A single lysine stands out on the target's binding face: its positive charge is held by two aspartates from one loop of the binder, amid mostly aromatic and greasy neighbors. The target is a DUF6508 domain-containing protein from the Bacillus cereus group, and the binder is a nanobody. Everything reported here, structures and outcomes alike, is computed from a model's own judgment of the interface; nothing is measured.

Target sequence: MKNKESLQEILYRFEKFLYQNEFILNFDYISWGKTEKVDRYIKNENVVKEANLITIKKLLTYHLRMNRFYEGYLCDVIYIGHMSCIIRRLMKIAKDTLNNN
Starting binder sequence: QVQLQESGGGLVQAGGSLRLSCAVSGSDLSNYAVGWYRQAPGKQREFVASIIDEDYPYYRDSVKGRFTISRDNAKNTVYLQMNSLKPEDTAVYYCNAIDLRAEDPGDDGRYWGQGTQVTVSS

Predicted starting complex, target first:
């Protein structure tokens, strides 16, 4: 019987998926996080639900980069449901794009 | 090559204060996020605080309000001011530096110091 995949292995594959599919942007995420006050996205689902695709990509980039400096950060973002909210918004944008074709 | 040297540890009574320093040599501090971790005997190493720049310190919850992380780029040094110390803060404190310029989250951009002992007596 195969061992269950660890949380770190799952997060590593998620990160690779994001990079491979152009969800991770090259921009000054530190300055952006201050200007946009990323904490308001974390605290308010409705702000995330209205975000456009570029903002969602910037949020994903920000959280992945912060996880480099703050041990356990990405797990915390997942645990509080913020990452799920981001993913649901991304799927809604994708669905709307396909329907408008 | 980046090297990190911690200092400022020692023995202090509960309620006291200590200031740890992490001196960075071999590169410009402005290129790095610098943080503090600690490890008590028989426990896993745990995150304490990190600072990316002057505007963005980050703390574990158990030290918020008691500890302050700061950086001085001119002196190439990061500080951890520890106030209202408790016996539970007893540990070896390590600083580390992470290269802000690396886009890949690989481990080649992370450096560790040797550690400094902090002992808080009741």
């Amino acid at each position: 019987m195969k061992n269950k995949e660890s949380l770190q292995e799952i997060l590593y594959r998620f990160e690779k998926f994001l990079y491979q599919n152009e969800f991770i942007l090259n921009f000054d995420y530190i300055s952006w996080g201050k200007t946009e006050k990323v904490d308001r996205y974390i605290k308010n689902e409705n702000v995330v639900k209205e975000a456009n695709l570029i903002t969602i990509k910037k949020l994903l980039t920000y959280h992945l980069r912060m996880n480099r400096f703050y041990e356990g950060y990405l797990c915390d973002v997942i645990y509080i449901g913020h990452m799920s909210c981001i993913i649901r918004r991304l799927m809604k944008i994708a669905k709307d794009t396909l329907n408008n074709n | 090559q980046v090297q990190l040297q911690e200092s400022g540890g020692g023995l202090v009574q509960a309620g006291g204060s200590l200031r740890l320093s992490c001196a960075v040599s071999g590169s410009d501090l402005s290129n790095y996020a610098v943080g503090w971790y600690r490890q008590a005997p028989g426990k896993q190493r745990e995150f304490v605080a990190s600072i990316i720049d002057e505007d963005y310190p980050y703390y574990r919850d158990s030290v918020k309000g008691r500890f302050t992380i700061s950086r001085d780029n001119a002196k190439n040094t990061v500080y951890l001011q520890m106030n209202s110390l408790k016996p539970e803060d007893t540990a070896v404190y390590y600083c580390n530096a992470i290269d802000l310029r690396a886009e890949d989250p690989g481990d080649d951009g992370r450096y560790w110091g040797q550690g400094t002992q902090v002992t808080v007596s009741s």

Binder residues are numbered sequentially along the chain. The lysine is target Lys34, and binder Asp53 and Asp55, both in the second binding loop (CDR2), form salt bridges with it. Beside them, binder Ile52 packs against target Ile30, Met66, Phe69 and Tyr70, while binder Ser50 and Tyr58 rest on Tyr70. The long third loop (CDR3) lies across target Tyr19, Arg65, Arg68 and Phe69. The starting design is the first running best, and each variant is built on the running best of its moment.

Following Y58D and R110H together, the target is predicted to be bound worse than by the running best. Tyr58, in CDR2, packs on target Tyr70; Arg110, late in CDR3, uses its side chain to hydrogen-bond the backbone of target Arg68. The model places neither Asp58 nor His110 with confidence. A charged side chain probably suits the ring of Tyr70 poorly, but the pair cannot be separated. The starting design stays the running best.

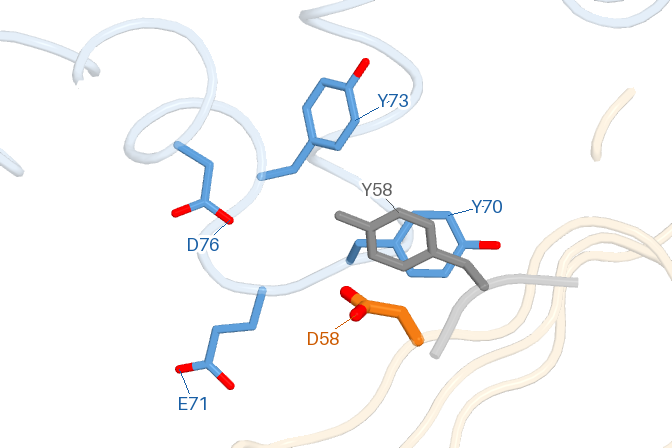
Y58D in close-up: old side chain gray, new one orange, and target Tyr70, Glu71, Tyr73 and Asp76 blue. Throughout, dashed lines are the polar contacts of just the one model drawn; a bond that most other predictions lack is treated as absent in the text.

Shown here is the binder carrying S50L, which is predicted to underperform the running best in binding the target. Ser50 is a small CDR2 residue packed on target Tyr70. Leu50 has no reliable modelled position, so its contacts cannot be read. The likely problem is size: leucine is bulkier than the serine it replaces. The replacement is not kept.

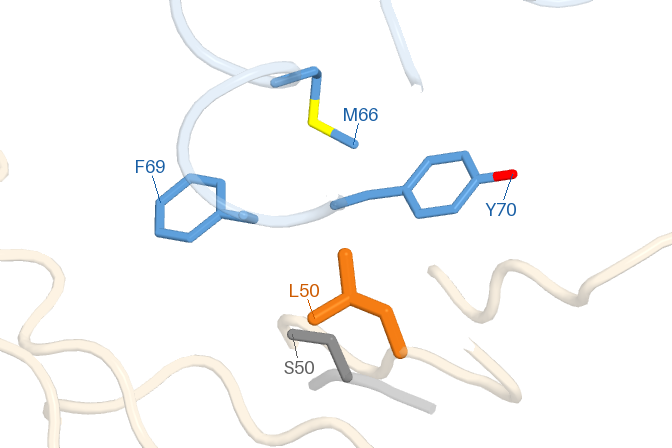
S50L in close-up, with target Met66, Phe69 and Tyr70.

Scoring I98R suggests about unchanged binding to the target. Ile98, in CDR3, packs on target Arg68 and Phe69. Arg98 still packs on Phe69, and its side chain hydrogen-bonds the backbone of Arg68. The backbone of binder Glu103 gains a bond to Arg68 as well, while binder Arg110 loses its own. These gains and losses plausibly offset each other. The running best is unchanged.

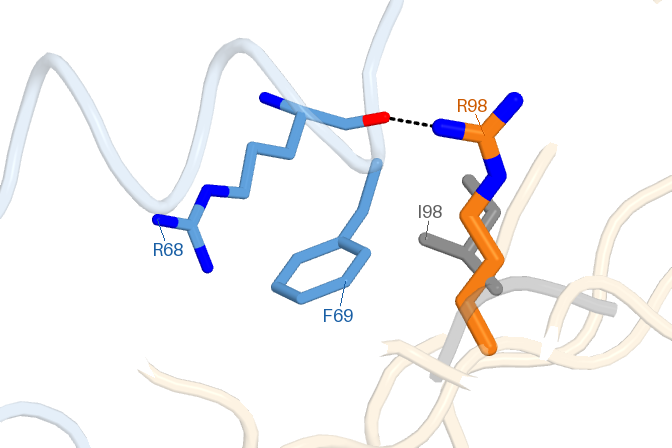
I98R in close-up, with target Arg68 and Phe69.

Now, when it comes to D55T with A102G, predicted binding to the target gets worse. Asp55 is one of the two CDR2 acids paired with target Lys34, and Ala102 in CDR3 offers a backbone hydrogen bond to target Arg68. Neither new residue is placed dependably. Threonine carries no charge, so it cannot replace the salt bridge, which may account for part of the loss; the share due to A102G is unknown. Both replacements are dropped.

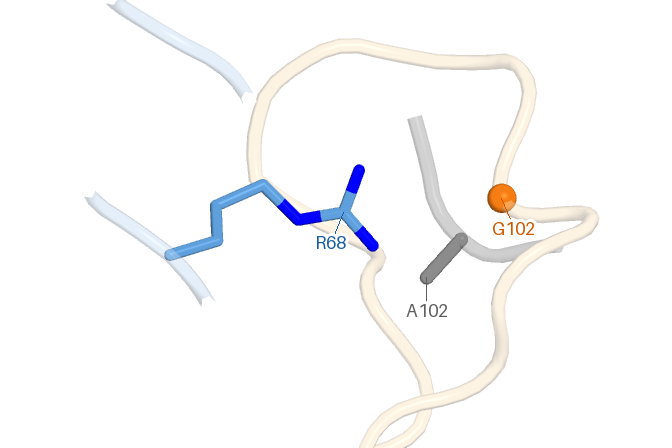
A102G in close-up, with target Arg68.

Against the running best, S50Y is predicted to leave the binder a poorer binder. The small Ser50 sits against target Tyr70, and a second tyrosine there might be expected to stack on it. Instead, the model finds no settled position for Tyr50. As with leucine, the added bulk is the likeliest obstacle. Serine stays.

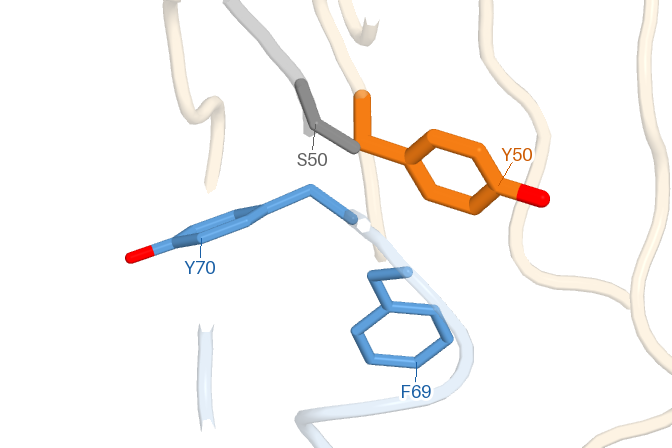
S50Y in close-up, with target Phe69 and Tyr70.

When Y58G is applied, contact with the target should strengthen, by the model's prediction. The tyrosine's packing on target Tyr70 shrinks to a faint touch from Gly58, yet CDR3 gains contacts: the backbones of Leu100 and Asp104 hydrogen-bond target Tyr29 and Arg68, and Glu103 bonds with target Asn26. Removing a bulky side chain may let the binder settle closer. This variant becomes the running best.

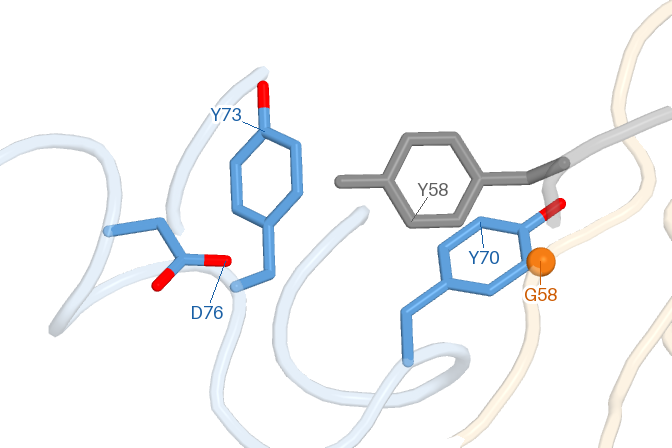
Y58G in close-up, with target Tyr70, Tyr73 and Asp76.

Following G58S and R110F together, the target is predicted to be bound far worse than by the running best. Gly58 makes only slight contact with target Tyr70, whereas the side chain of Arg110 hydrogen-bonds the backbone of Arg68. Neither Ser58 nor Phe110 has a trustworthy placement. Phenylalanine cannot make that hydrogen bond, a plausible part of the large loss, though the two replacements are not isolated. Gly58 and Arg110 remain.

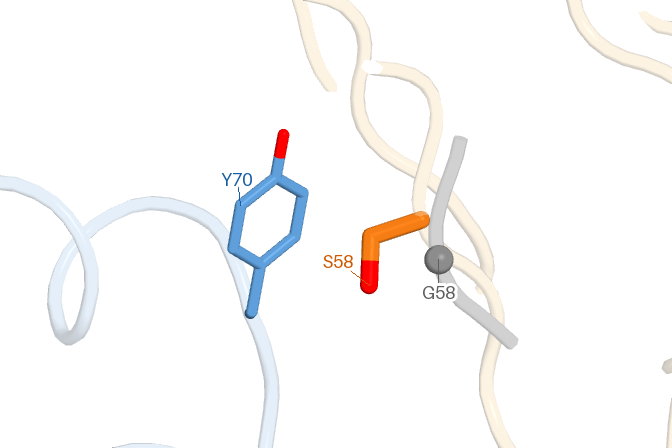
G58S in close-up, with target Tyr70.

Shown here is the binder carrying G58L, which is predicted to underperform the running best in binding the target. Leu58 does find a partner, packing on target Met66. Binder Tyr37 and Arg45 also gain contacts with target Glu71, Arg45 through a salt bridge. In exchange, binder Ser50 and Ile52 lose their packing on Tyr70, and Phe47 loses its packing on Glu71. The bulk of leucine seems to shift the binder off a better fit. Glycine is retained.

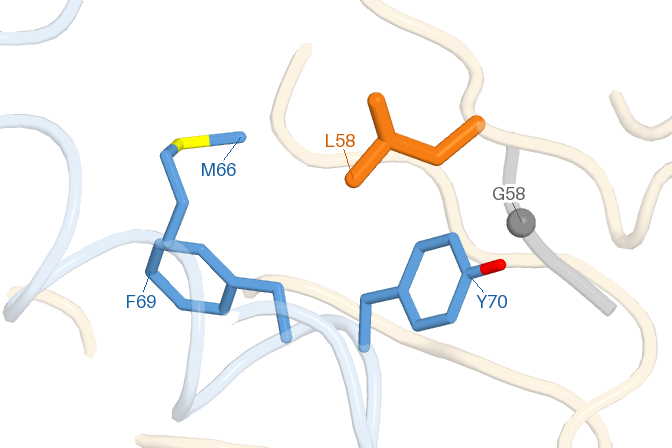
G58L in close-up, with target Met66, Phe69 and Tyr70.

Scoring G58R suggests far poorer binding to the target. Where Gly58 lightly touches target Tyr70, Arg58 brings a long, charged side chain that the model cannot place with assurance. Size and charge together are the probable burden. The running best keeps its glycine.

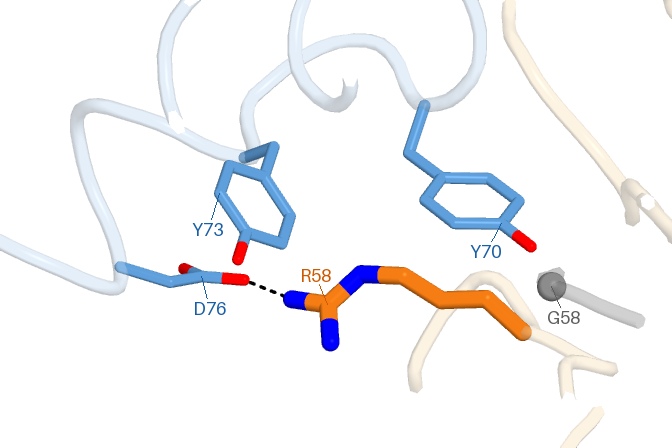
G58R in close-up, with target Tyr70, Tyr73 and Asp76.

Now, when it comes to I52T, predicted binding to the target gets far worse. Ile52 sits at the center of CDR2's greasy contact, packed on target Ile30, Met66, Phe69 and Tyr70. Thr52 has no dependable pose. Threonine is smaller and more polar, so it probably fills this hydrophobic patch poorly. As the only replacement in the variant, it accounts for the whole predicted loss. Isoleucine stays.

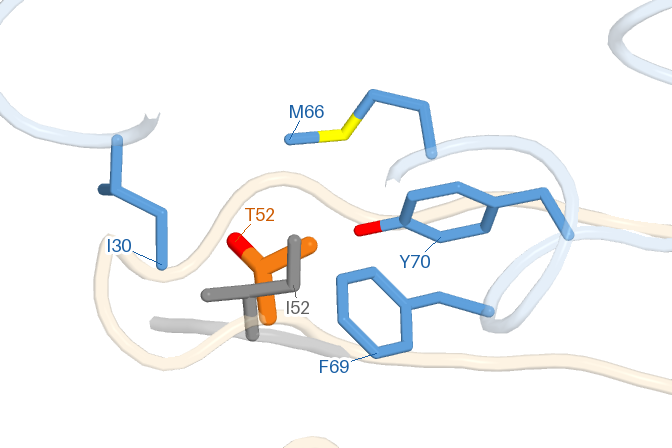
I52T laid onto the earlier design's pose, with target Ile30, Met66, Phe69 and Tyr70.

Against the running best, S50T with Y56F is predicted to leave the binder a poorer binder. Ser50 packs on target Tyr70 and hydrogen-bonds the backbone of Phe69 through its side chain; Thr50 packs on both residues but loses that bond. Phe56 keeps what Tyr56 has, packing on Lys34 and a backbone hydrogen bond to Tyr70. Binder Phe47 also loses its packing on Tyr70. The missing Ser50 bond may contribute, but the two replacements remain entangled, and neither is kept.

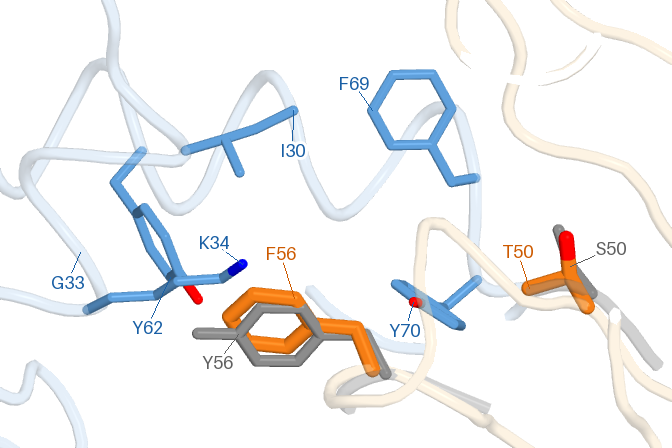
Y56F and S50T in close-up, with target Ile30, Gly33, Lys34, Tyr62, Phe69 and Tyr70.

When L100F is applied, contact with the target should weaken, according to the prediction. Yet the listed contacts are identical: in CDR3, Leu100 and Phe100 alike pack on target Ile30 and Phe69 and form a backbone hydrogen bond to Tyr29. The contacts therefore do not explain the loss; the larger ring may simply fit less comfortably. Leucine remains in the running best.

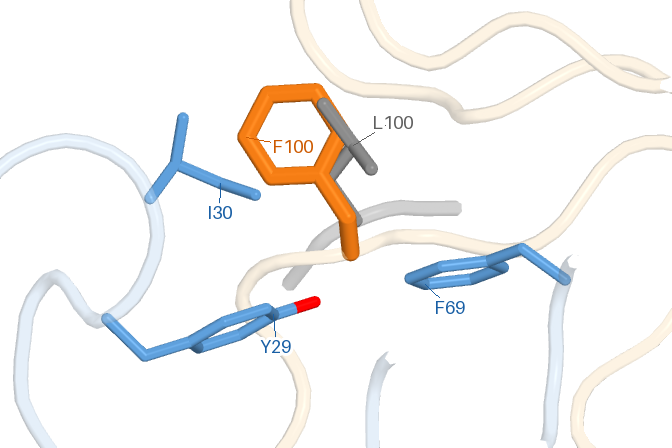
L100F in close-up, with target Tyr29, Ile30 and Phe69.

Following P105M and D108P together, the target is predicted to be bound better than by the running best. In CDR3, Pro105 packs only on target Tyr19, while Met105 also reaches Tyr12, Glu15 and Lys16. Pro108 keeps Asp108's packing on Arg68. The backbone of binder Gly106 gains hydrogen bonds to Glu15 and Arg68, and that of Glu103 gains one to Arg65. Methionine's longer side chain plausibly helps, though credit cannot be divided. Both replacements enter the running best.

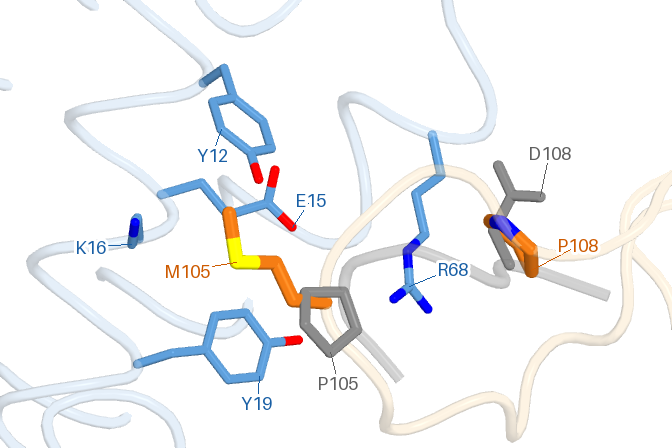
P105M and D108P in close-up, with target Tyr12, Glu15, Lys16, Tyr19 and Arg68.

Shown here is the binder carrying Y56N and M105P, which is predicted to underperform the running best in binding the target. Asn56 keeps the backbone hydrogen bond to target Tyr70 but loses Tyr56's packing on Ile30 and Lys34. Pro105 retreats to Tyr19 alone, and the backbone bonds from Glu103 to Arg65 and from Gly106 to Arg68 disappear. Two smaller side chains offer less surface, a likely but undivided cause. Tyr56 and Met105 stay.

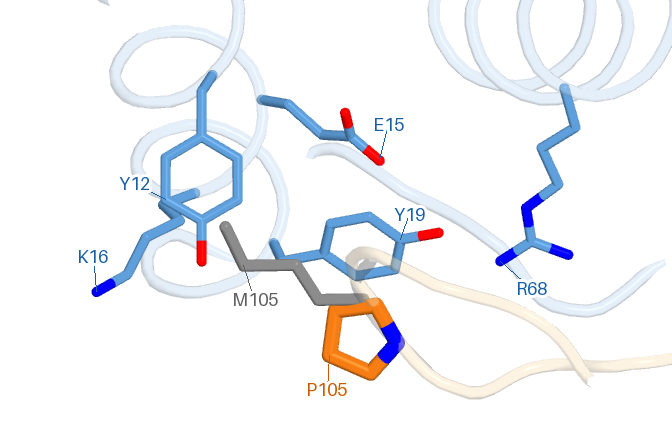
M105P in close-up, with target Tyr12, Glu15, Lys16, Tyr19 and Arg68.

Scoring R101Y suggests about unchanged binding to the target. Arg101, in CDR3, has no lasting contact with the target, and neither does Tyr101. With no partner on either side of the exchange, a neutral prediction is unsurprising. The running best keeps arginine.

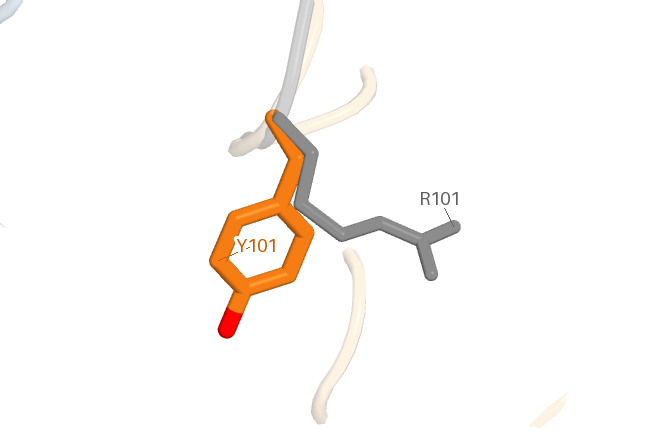
R101Y in close-up, with no target residue near enough to be drawn.

Now, when it comes to D99S, predicted binding to the target stays about where it was. Asp99, in CDR3, only grazes target Phe69, and Ser99 does the same. Losing the negative charge appears to matter little at this margin. The replacement is not carried forward.

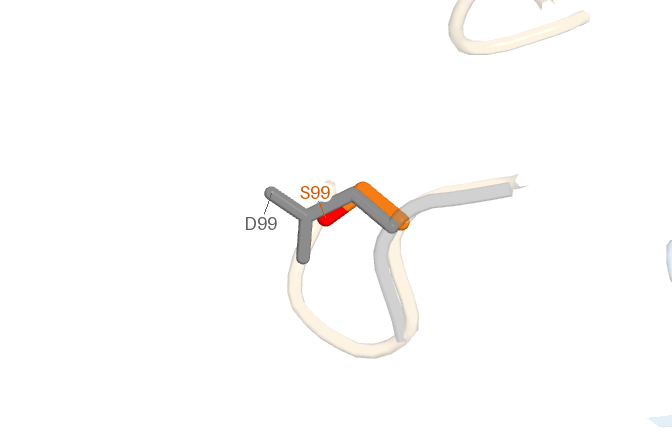
D99S in close-up, with no target residue near enough to be drawn.

Against the running best, I51Q is predicted to leave the binder a poorer binder. Ile51, in CDR2, makes only marginal contact with target Tyr70, and so does Gln51. The contacts do not account for the drop; the swap from a greasy to a polar side chain may disturb the loop itself. Isoleucine stays.

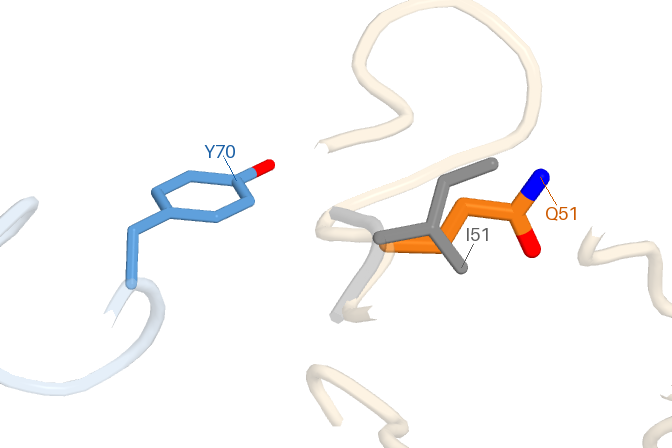
I51Q in close-up, with target Tyr70.

When I98A is applied, contact with the target should strengthen, the model predicts. Ile98 packs on target Phe69, and the much smaller Ala98 still does. No new contact explains the gain; a slimmer side chain may merely sit more easily here. Alanine joins the running best.

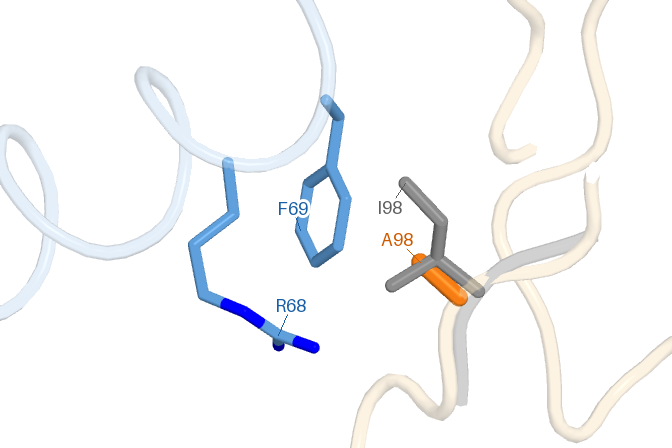
I98A in close-up, with target Arg68 and Phe69.

Following P57I and R101Y together, the target is predicted to be bound better than by the running best. Ile57, in CDR2, touches target Tyr70 as faintly as Pro57 did. Tyr101, by contrast, hydrogen-bonds target Asp28 and packs on Asp28, Tyr29 and Ile30, where Arg101 had no steady contact. Binder Ile52 loses its packing on Phe69, and Leu100 its packing on Ile30. The aromatic, polar tyrosine suits this mixed patch, but the pair shares the credit. Both replacements are kept.

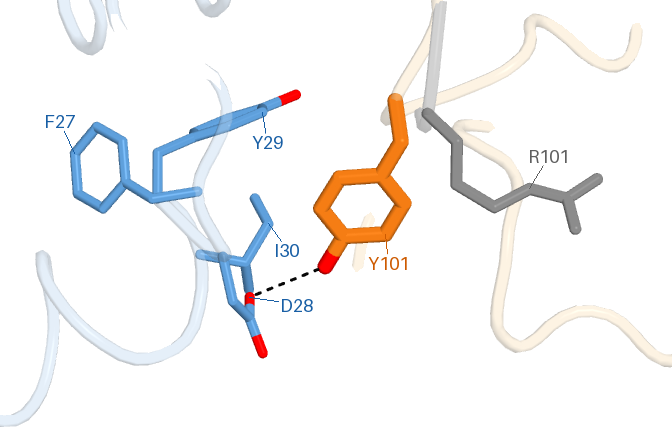
R101Y in close-up, with target Phe27, Asp28, Tyr29 and Ile30.

This last variant is the overall best, predicted to bind far better than the starting design. It carries Y58G, P105M, D108P, I98A, P57I and R101Y.

Final binder sequence: QVQLQESGGGLVQAGGSLRLSCAVSGSDLSNYAVGWYRQAPGKQREFVASIIDEDYIGYRDSVKGRFTISRDNAKNTVYLQMNSLKPEDTAVYYCNAADLYAEDMGDPGRYWGQGTQVTVSS

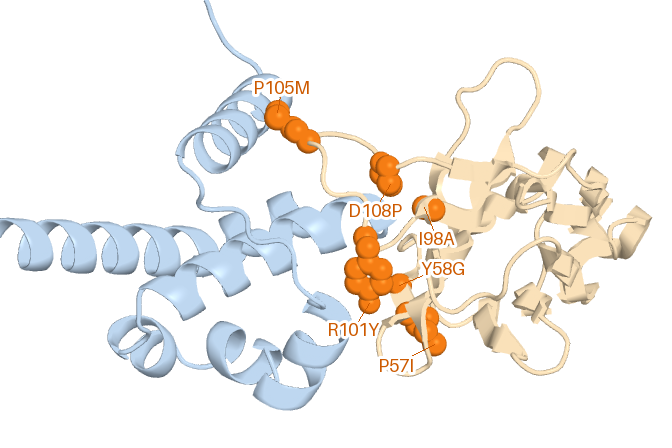
The whole final complex, target pale blue and binder pale orange, with side chains that differ from the start as orange spheres.

For this target, the predictions favor a greasy CDR2 center flanked by acids. Position 52 wants a hydrophobic side chain such as isoleucine against Ile30, Met66 and Tyr70; threonine is heavily penalized. Asp53 and Asp55 answer the charge of Lys34, although position 55 is tested only alongside another replacement and position 53 not at all. Position 50 favors small serine over leucine and tyrosine, with threonine less certain because it is tested in a pair. Position 58 favors glycine: leucine and arginine both lose on their own, and serine loses in a pair. Tyr56 is best left alone, though its replacements also come only in pairs.

In CDR3, the predictions favor a long, flexible methionine at 105, reaching Tyr12, Glu15, Lys16 and Tyr19, and an arginine at 110 bonding the backbone of Arg68; both preferences rest on paired replacements. Alanine suffices at 98 against Phe69, and leucine is preferred to phenylalanine at 100. Tyrosine at 101 can engage Asp28, Tyr29 and Ile30, but it is neutral when tried alone in an earlier background, so its benefit may depend on Ile57, Ala98 or both. Above all, the predictions advise against bulk at positions 50 and 58, and against giving up the greasy contact at 52.